# Side-chain replacements in a minibinder against an ABM domain-containing protein

The most distinctive residue of this site was a helical glycine, whose lack of a side chain left room for the binder to lie close. It belonged to the target, an ABM domain-containing protein from Alphaproteobacteria.

Target sequence: MYAVVYQFKFPSISEAKVAAGFCSESLGGKISEYDFLGLNILISKNGDLNINVKFEDANSLKKFEGDSEKLFNDLRNSFVFKETKFAGVYAYSFEKEAIATEIKLSGPAYVKNN

Starting binder: NNLKKKLIYYFMFEPPEEAAEALDNDGLFAVILFYKDELGKITIGGKVFKTKEEAEKYLQEVLNQ

Predicted starting complex, target first:
């Protein structure tokens, strides 16, 4: 089992919350396309945003890692933050019985141009 | 650069209730806005609110501009 981990440090928690919303919607829509085994998005009071994406195989990870640069460019165009990234293989993994965290997205809607 | 931009997409995001006390400095209800300029460049804006009603009011104000 493999993962890529992204770490962002925003100047404020408000910016981290907006960025987390964007990432949740954008990456949640890609679960089937890239066969994510897991997706975890965390925010902190200090303006940290952490994203962990889990894969069964290294090829899926490398494909996603290459394609994800375009997605994060939208963040770089919109916000100022410090970022780091690493990819790896799990040396150990344990999860207690999963409790799905409820994510409430209300009305992704395109703006009508009349 | 003073390129005109248009709102093309929006949504509201609410973190889990477990996060309320830990992350509620300025609220949990985020409105995320997607703008596209004349060159096709996407920029992301938004605002966070303490209540869903405030977030909905803000969204209506943005949509009525």
């Amino acid at each position: 089992m493999y993962a890529v981990v992204y770490q962002f440090k925003f100047p404020s928690i408000s910016e981290a919350k907006v960025a987390a919303g964007f990432c949740s919607e954008s990456l949640g829509g890609k679960i089937s396309e890239y066969d994510f085994l897991g997706l975890n998005i965390l925010i902190s009071k200090n303006g940290d945003l952490n994203i962990n994406v889990k894969f069964e195989d290294a090829n899926s990870l490398k494909k996603f890692e290459g394609d994800s640069e375009k997605l994060f460019n939208d963040l770089r165009n919109s916000f100022v933050f410090k970022e780091t990234k690493f990819a790896g293989v799990y040396a150990y993994s344990f999860e207690k019985e999963a409790i799905a965290t409820e994510i409430k997205l209300s009305g992704p809607a395109y703006v009508k141009n009349n | 650069n003073n390129l005109k931009k248009k709102l093309i997409y929006y949504f509201m995001f609410e973190p889990p209730e477990e996060a309320a006390e830990a992350l509620d400095n300025d609220g949990l209800f985020a409105v995320i806005l997607f703008y596209k300029d004349e060159l096709g460049k996407i920029t992301i804006g938004g605002k966070v609110f303490k209540t869903k009603e405030e977030a909905e009011k803000y969204l209506q104000e943005v949509l009525n501009q």

Binder F11, F13 and I32 covered that glycine, G21, while the binder's first strand paired with the target backbone between K104 and V111. All structures and binding outcomes here were computed, not measured. Each candidate was compared with the reference, the best design up to that point.

## P to F at position 15, I to V at position 32

The model suggested that this pair left affinity far higher than before. In a binder loop, P15 had lacked a steady partner, whereas F15 rested against target K17, A20 and I43. On the second strand, V32 kept target G21 and exchanged V18 for F22. Burial of the new ring plausibly helped, but neither replacement was tested alone. Both entered the reference.

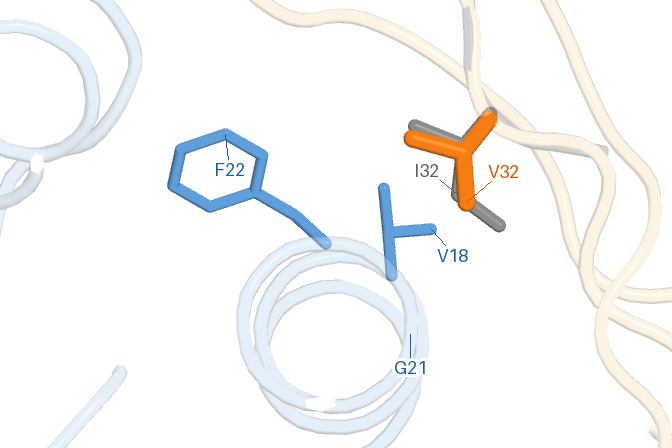
I to V at position 32, with the old side chain gray, the new one orange, and target V18, G21 and F22 blue. The close-ups each come from a single predicted structure, whose polar contacts are dashed; the text counts only contacts that most of the models share.

## Y to K at position 9

This replacement appeared inconsequential for predicted binding and was not kept. The first-strand lysine retained target P108 and Y110 but gave up A109 and the tyrosine's hydrogen bond to E25, suggesting that this bond was dispensable here.

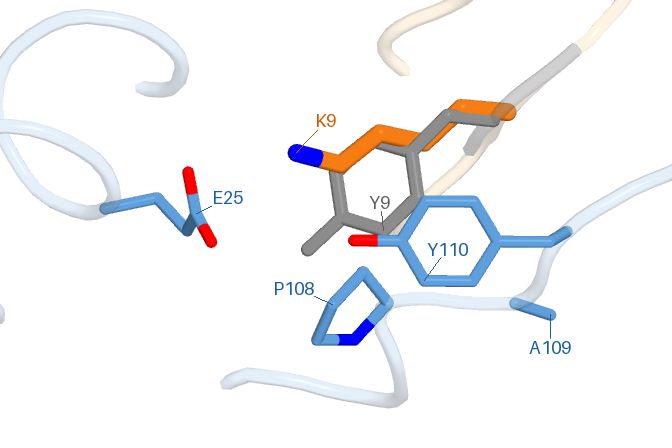
Y to K at position 9, beside target E25, P108, A109 and Y110.

## G to R at position 46

With arginine here, the binder's modelled hold loosened sharply. G46, in the third strand, had only grazed target V18, and the candidate could not be placed reliably. There was probably no room for a long side chain.

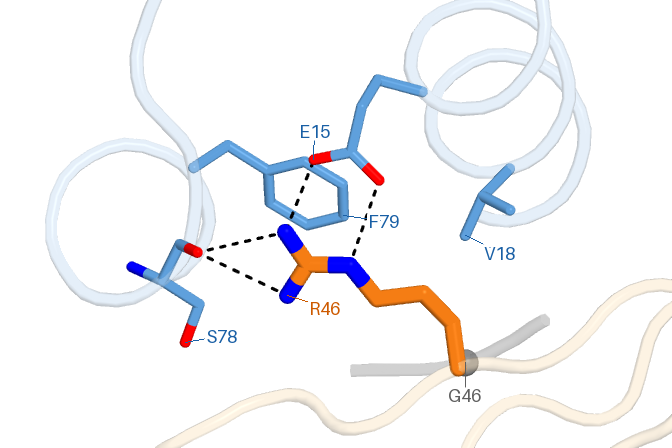
G to R at position 46, near target E15, V18, S78 and F79.

## M to I at position 12

The model indicated that isoleucine raised affinity, and it was carried forward. The backbone hydrogen bond to target S106 persisted, and binder K52 gained its own bond to S106. A beta-branched residue may have steadied the pairing strand.

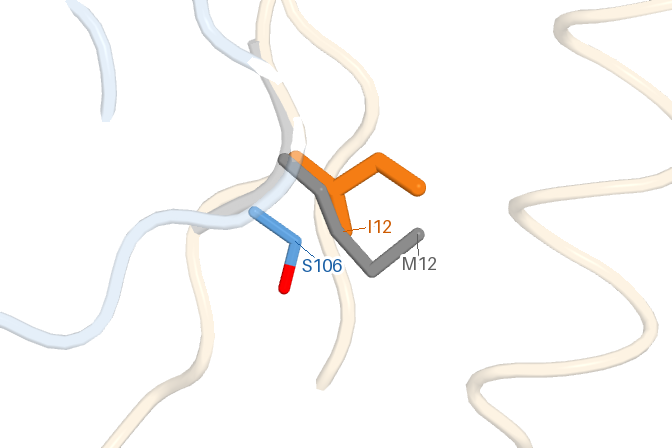
M to I at position 12, beside target S106.

## I to L at position 44

Leucine appeared to make little difference to predicted binding, so I44 stayed. Both isomers lay against target F22, S78 and F79 and bonded to S78 through the third strand's backbone, suggesting that either shape suited this largely hydrophobic patch.

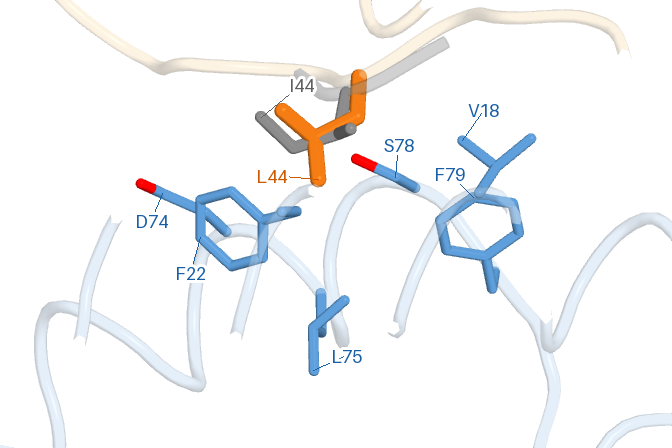
I to L at position 44, among target F22, S78 and F79.

## F to L at position 13, A to F at position 22

With these replacements, the computed hold weakened greatly. In the first strand, L13 kept target G21 and L105 but no longer reached S24 or I103. The binder's helical position 22 only brushed target K45, before and after. Losing the ring at 13 was the likelier cause, although it was not isolated.

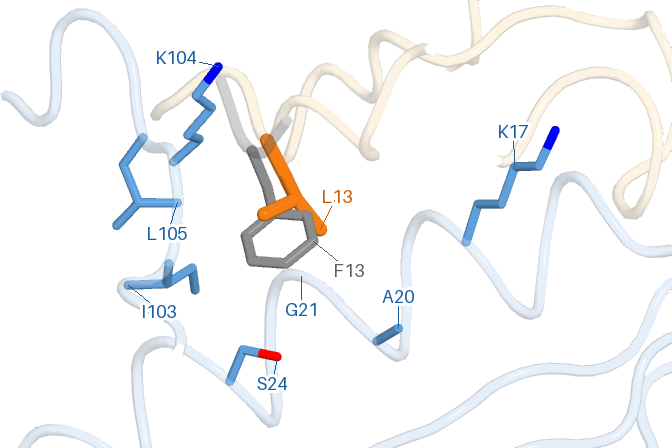
F to L at position 13, among target G21, S24, I103 and L105.

## F to V at position 13, F to Y at position 15

The model put this pair's affinity below that of the reference. V13 lost target S24. Y15 hydrogen-bonded to the backbone of target K17 and G21 and traded A20 for I103. The new bonds may not have repaid the reduced packing and the cost of burying a hydroxyl.

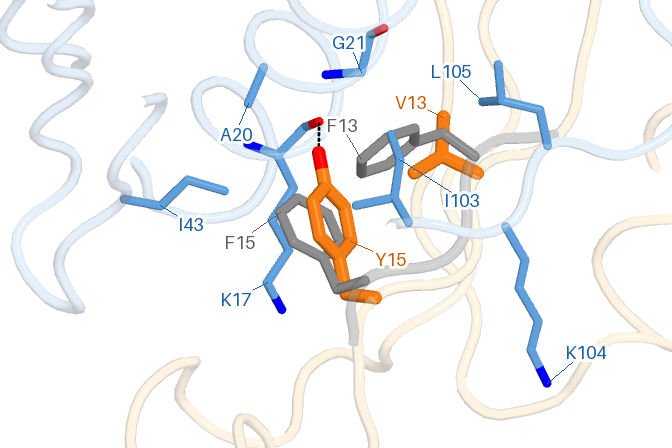
F to V at position 13 and F to Y at position 15, near target K17, G21, I43 and I103.

## Y to M at position 9

Methionine appeared detrimental to predicted binding. It kept target P108 and Y110 while losing E25 and A109. Lysine had shed the same partners without penalty in the earlier reference, so these contacts did not explain the decline.

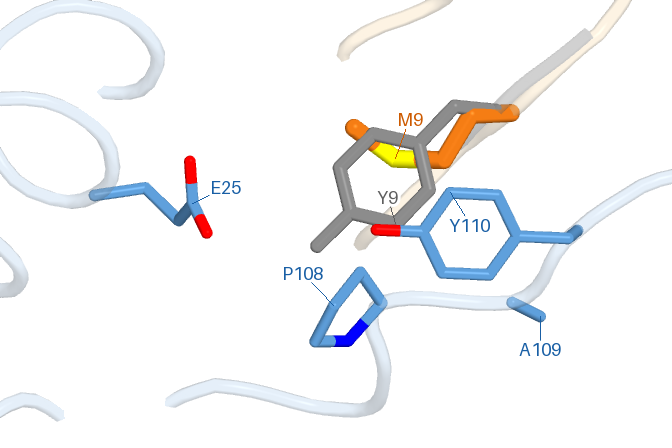
Y to M at position 9, beside target E25, P108, A109 and Y110.

## Y to Q at position 10, V to I at position 32

With this pair, the modelled grip loosened. Q10 still bonded to the backbone of target A109 but lost the tyrosine's packing there, and binder L7 and I8 let go of target V111. I32 regained target V18. Fraying of the strand pairing may have outweighed that gain.

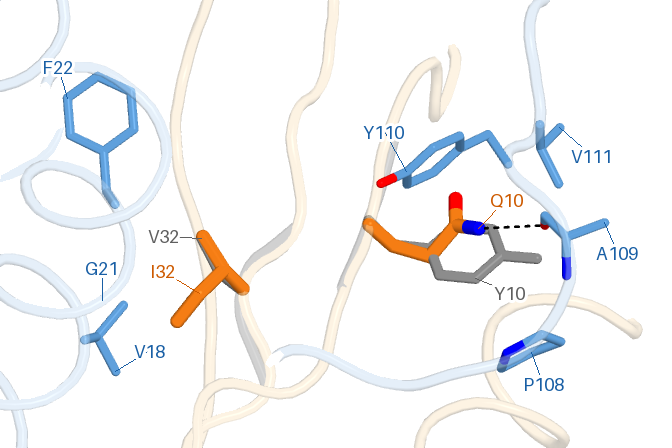
Y to Q at position 10 and V to I at position 32, with target V18, F22, A109 and V111.

## Y to W at position 9, F to H at position 11

The model suggested that these replacements lowered affinity. W9 reached target F22 but lost the hydrogen bond to E25, while the more polar H11 left target G21 and E25 and bonded to the S106 backbone. Binder I12 and E14 lost their backbone pairing, so either replacement may have displaced the strand.

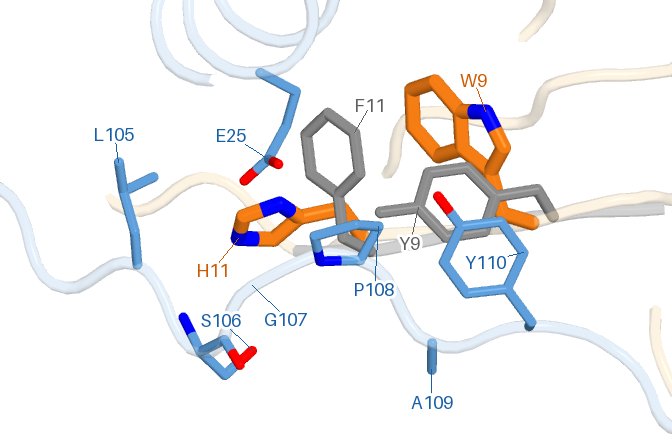
Y to W at position 9 and F to H at position 11, near target E25, L105, S106 and P108.

## G to I at position 46

Isoleucine appeared severely detrimental to predicted binding. Where glycine had skimmed target V18, the model again found no dependable arrangement. A charged and a hydrophobic residue had now fared alike, pointing to lack of space.

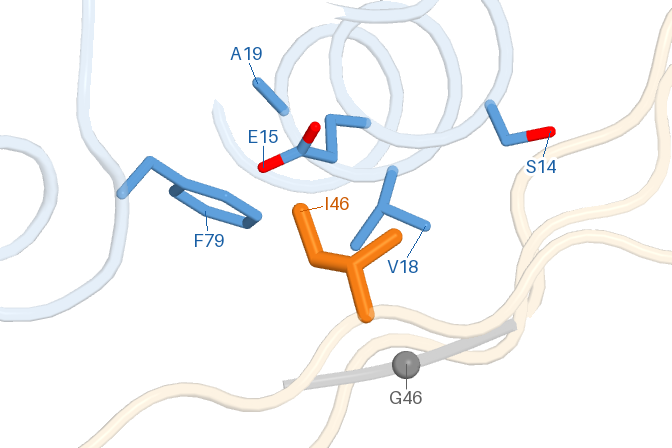
G to I at position 46, overlaid on the reference pose near target E15, V18 and F79.

## F to W at position 34, V to Q at position 48

With both replacements, the computed hold slackened. W34 met target F22 as phenylalanine had. Q48 kept the valine's partners, target S14 and K17, and added hydrogen bonds to both, while binder K52 lost target S106. The contacts offered no clear explanation, though new polar bonds need not repay the cost of shedding water.

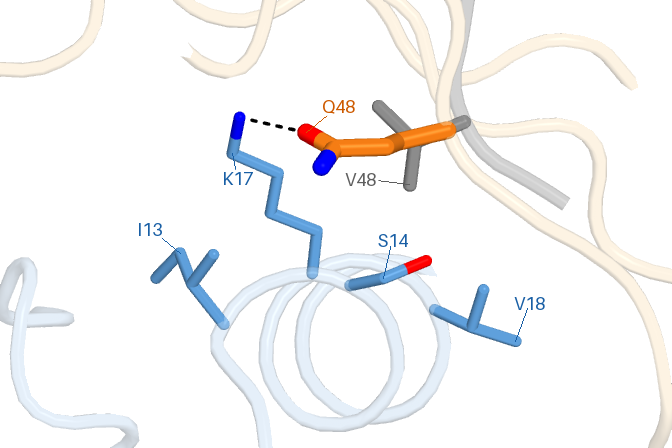
V to Q at position 48, beside target S14 and K17.

## N to D at position 25

The model indicated higher affinity with aspartate, which joined the reference. N25 had made no lasting contact from its loop, whereas D25 leaned on target I13 and formed a salt bridge with K17. Charge complementarity was the likely benefit, since the two side chains are similar in size.

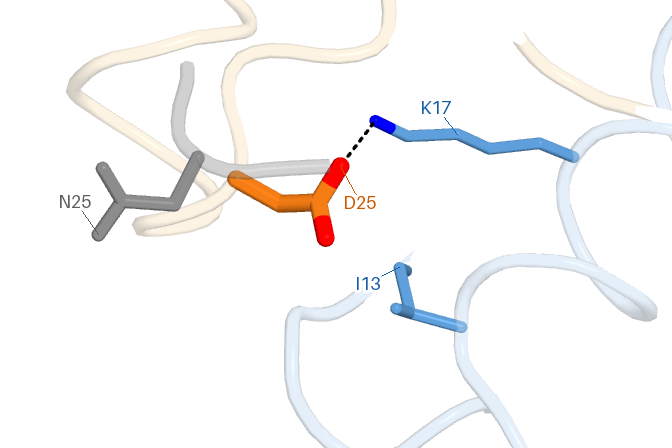
N to D at position 25, beside target I13 and K17.

## F to S at position 13, I to H at position 44

This pair appeared highly damaging to predicted binding. The small, polar S13 scarcely reached the surface around target G21, I103 and L105. H44 kept the isoleucine's partners and added hydrogen bonds to target D74 and S78. Losing F13 again looked costly, although a polar ring at 44 could have contributed.

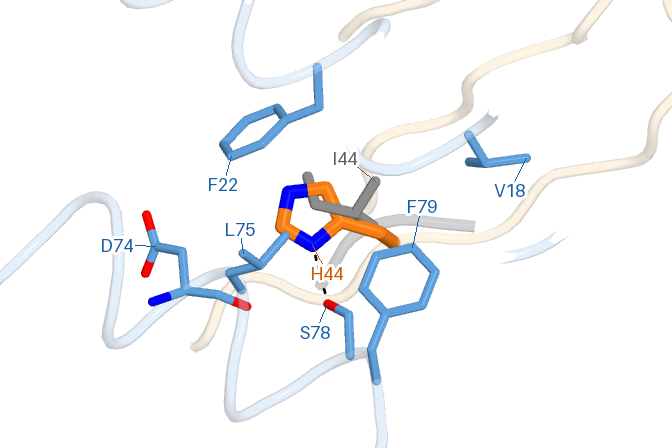
I to H at position 44, among target F22, D74, S78 and F79.

## E to K at position 14

With this charge reversal, the modelled hold loosened. E14 had lain against target K104 and paired with its backbone, but K14 only skirted L105 and S106. Farther along the strand, contacts with target A109 and V111 also thinned. Repulsion between the lysines may have disturbed the pairing.

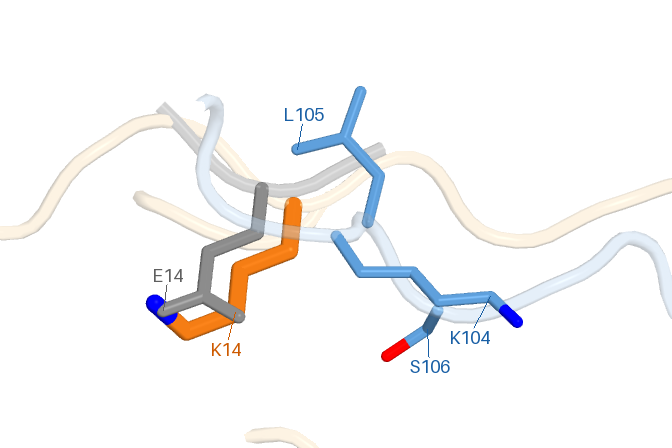
E to K at position 14, beside target K104, L105 and S106.

## G to K at position 27

The model suggested that lysine left affinity about where it was, and G27 stayed. Both residues bonded to target K17 through the loop's backbone, which probably made the side chain less important.

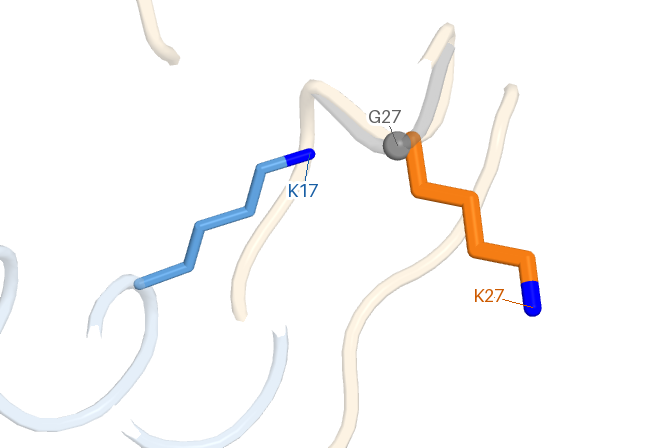
G to K at position 27, beside target K17.

## K to R at position 6

Arginine appeared neutral for predicted binding and was not adopted. K6 had made only glancing contact with target N114, and R6 found no stable partner, consistent with a position at the interface's edge.

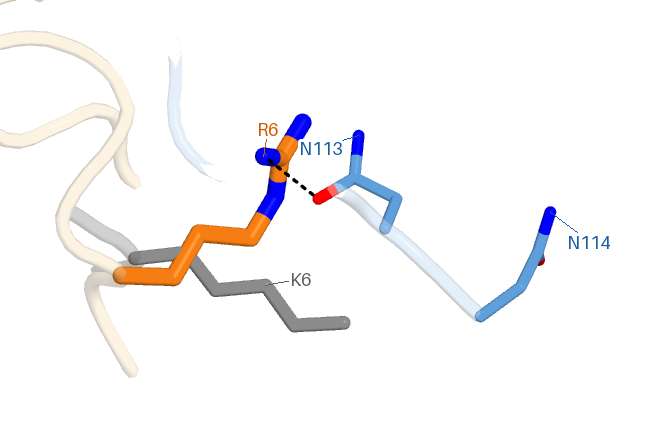
K to R at position 6, near target N113 and N114.

## L to Q at position 23

With glutamine, the predicted hold weakened. From the binder's first helix, L23 had nestled against target I43, S44 and K45, whereas Q23 made no persistent contact. The amide presumably preferred water to this surface.

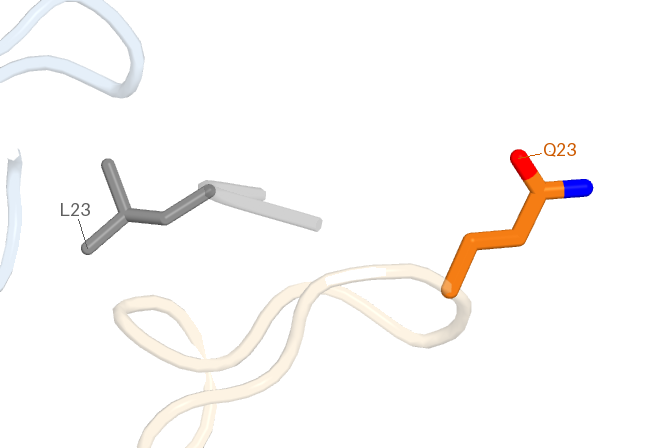
L to Q at position 23, with the old binder overlaid on the new pose.

## The final design and what the target favored

The best design combined P to F at position 15, I to V at position 32, M to I at position 12 and N to D at position 25. It ranked far above the start in predicted binding, with a confidently modelled interface.

Final binder: NNLKKKLIYYFIFEFPEEAAEALDDDGLFAVVLFYKDELGKITIGGKVFKTKEEAEKYLQEVLNQ

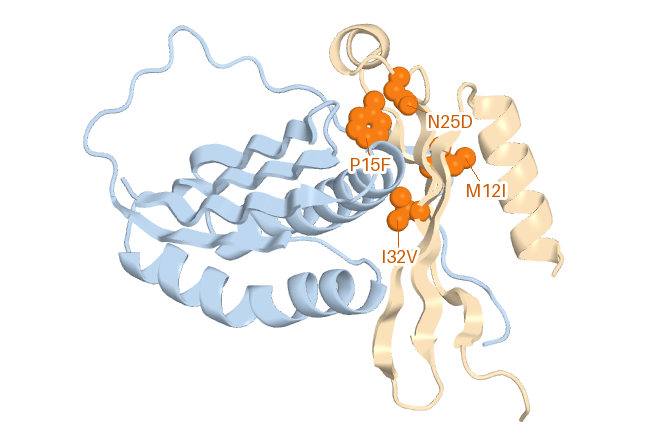
The final complex, with the target pale blue, the binder pale orange and side chains differing from the start as orange spheres.

The predictions favored a binder strand paired along target K104 to V111, carrying aromatic Y10, F11 and F13, beta-branched I12 and acidic E14. Binder position 9 accepted tyrosine or lysine but fared worse with methionine. Around the strand, they favored hydrophobic binder residues: F15 and L23 near target I43, V32 and F34 on target F22, and isoleucine or leucine at 44 against target F79. Acidic D25 suited target K17. Evidence for binder positions 10, 11, 13, 15, 32 and 34 came only from paired replacements.

The predictions disfavored bulk in place of binder G46, lysine at 14, a polar residue at 23, and every candidate that removed the ring at 13. Extra hydrogen bonds alone were no guarantee of stronger predicted binding.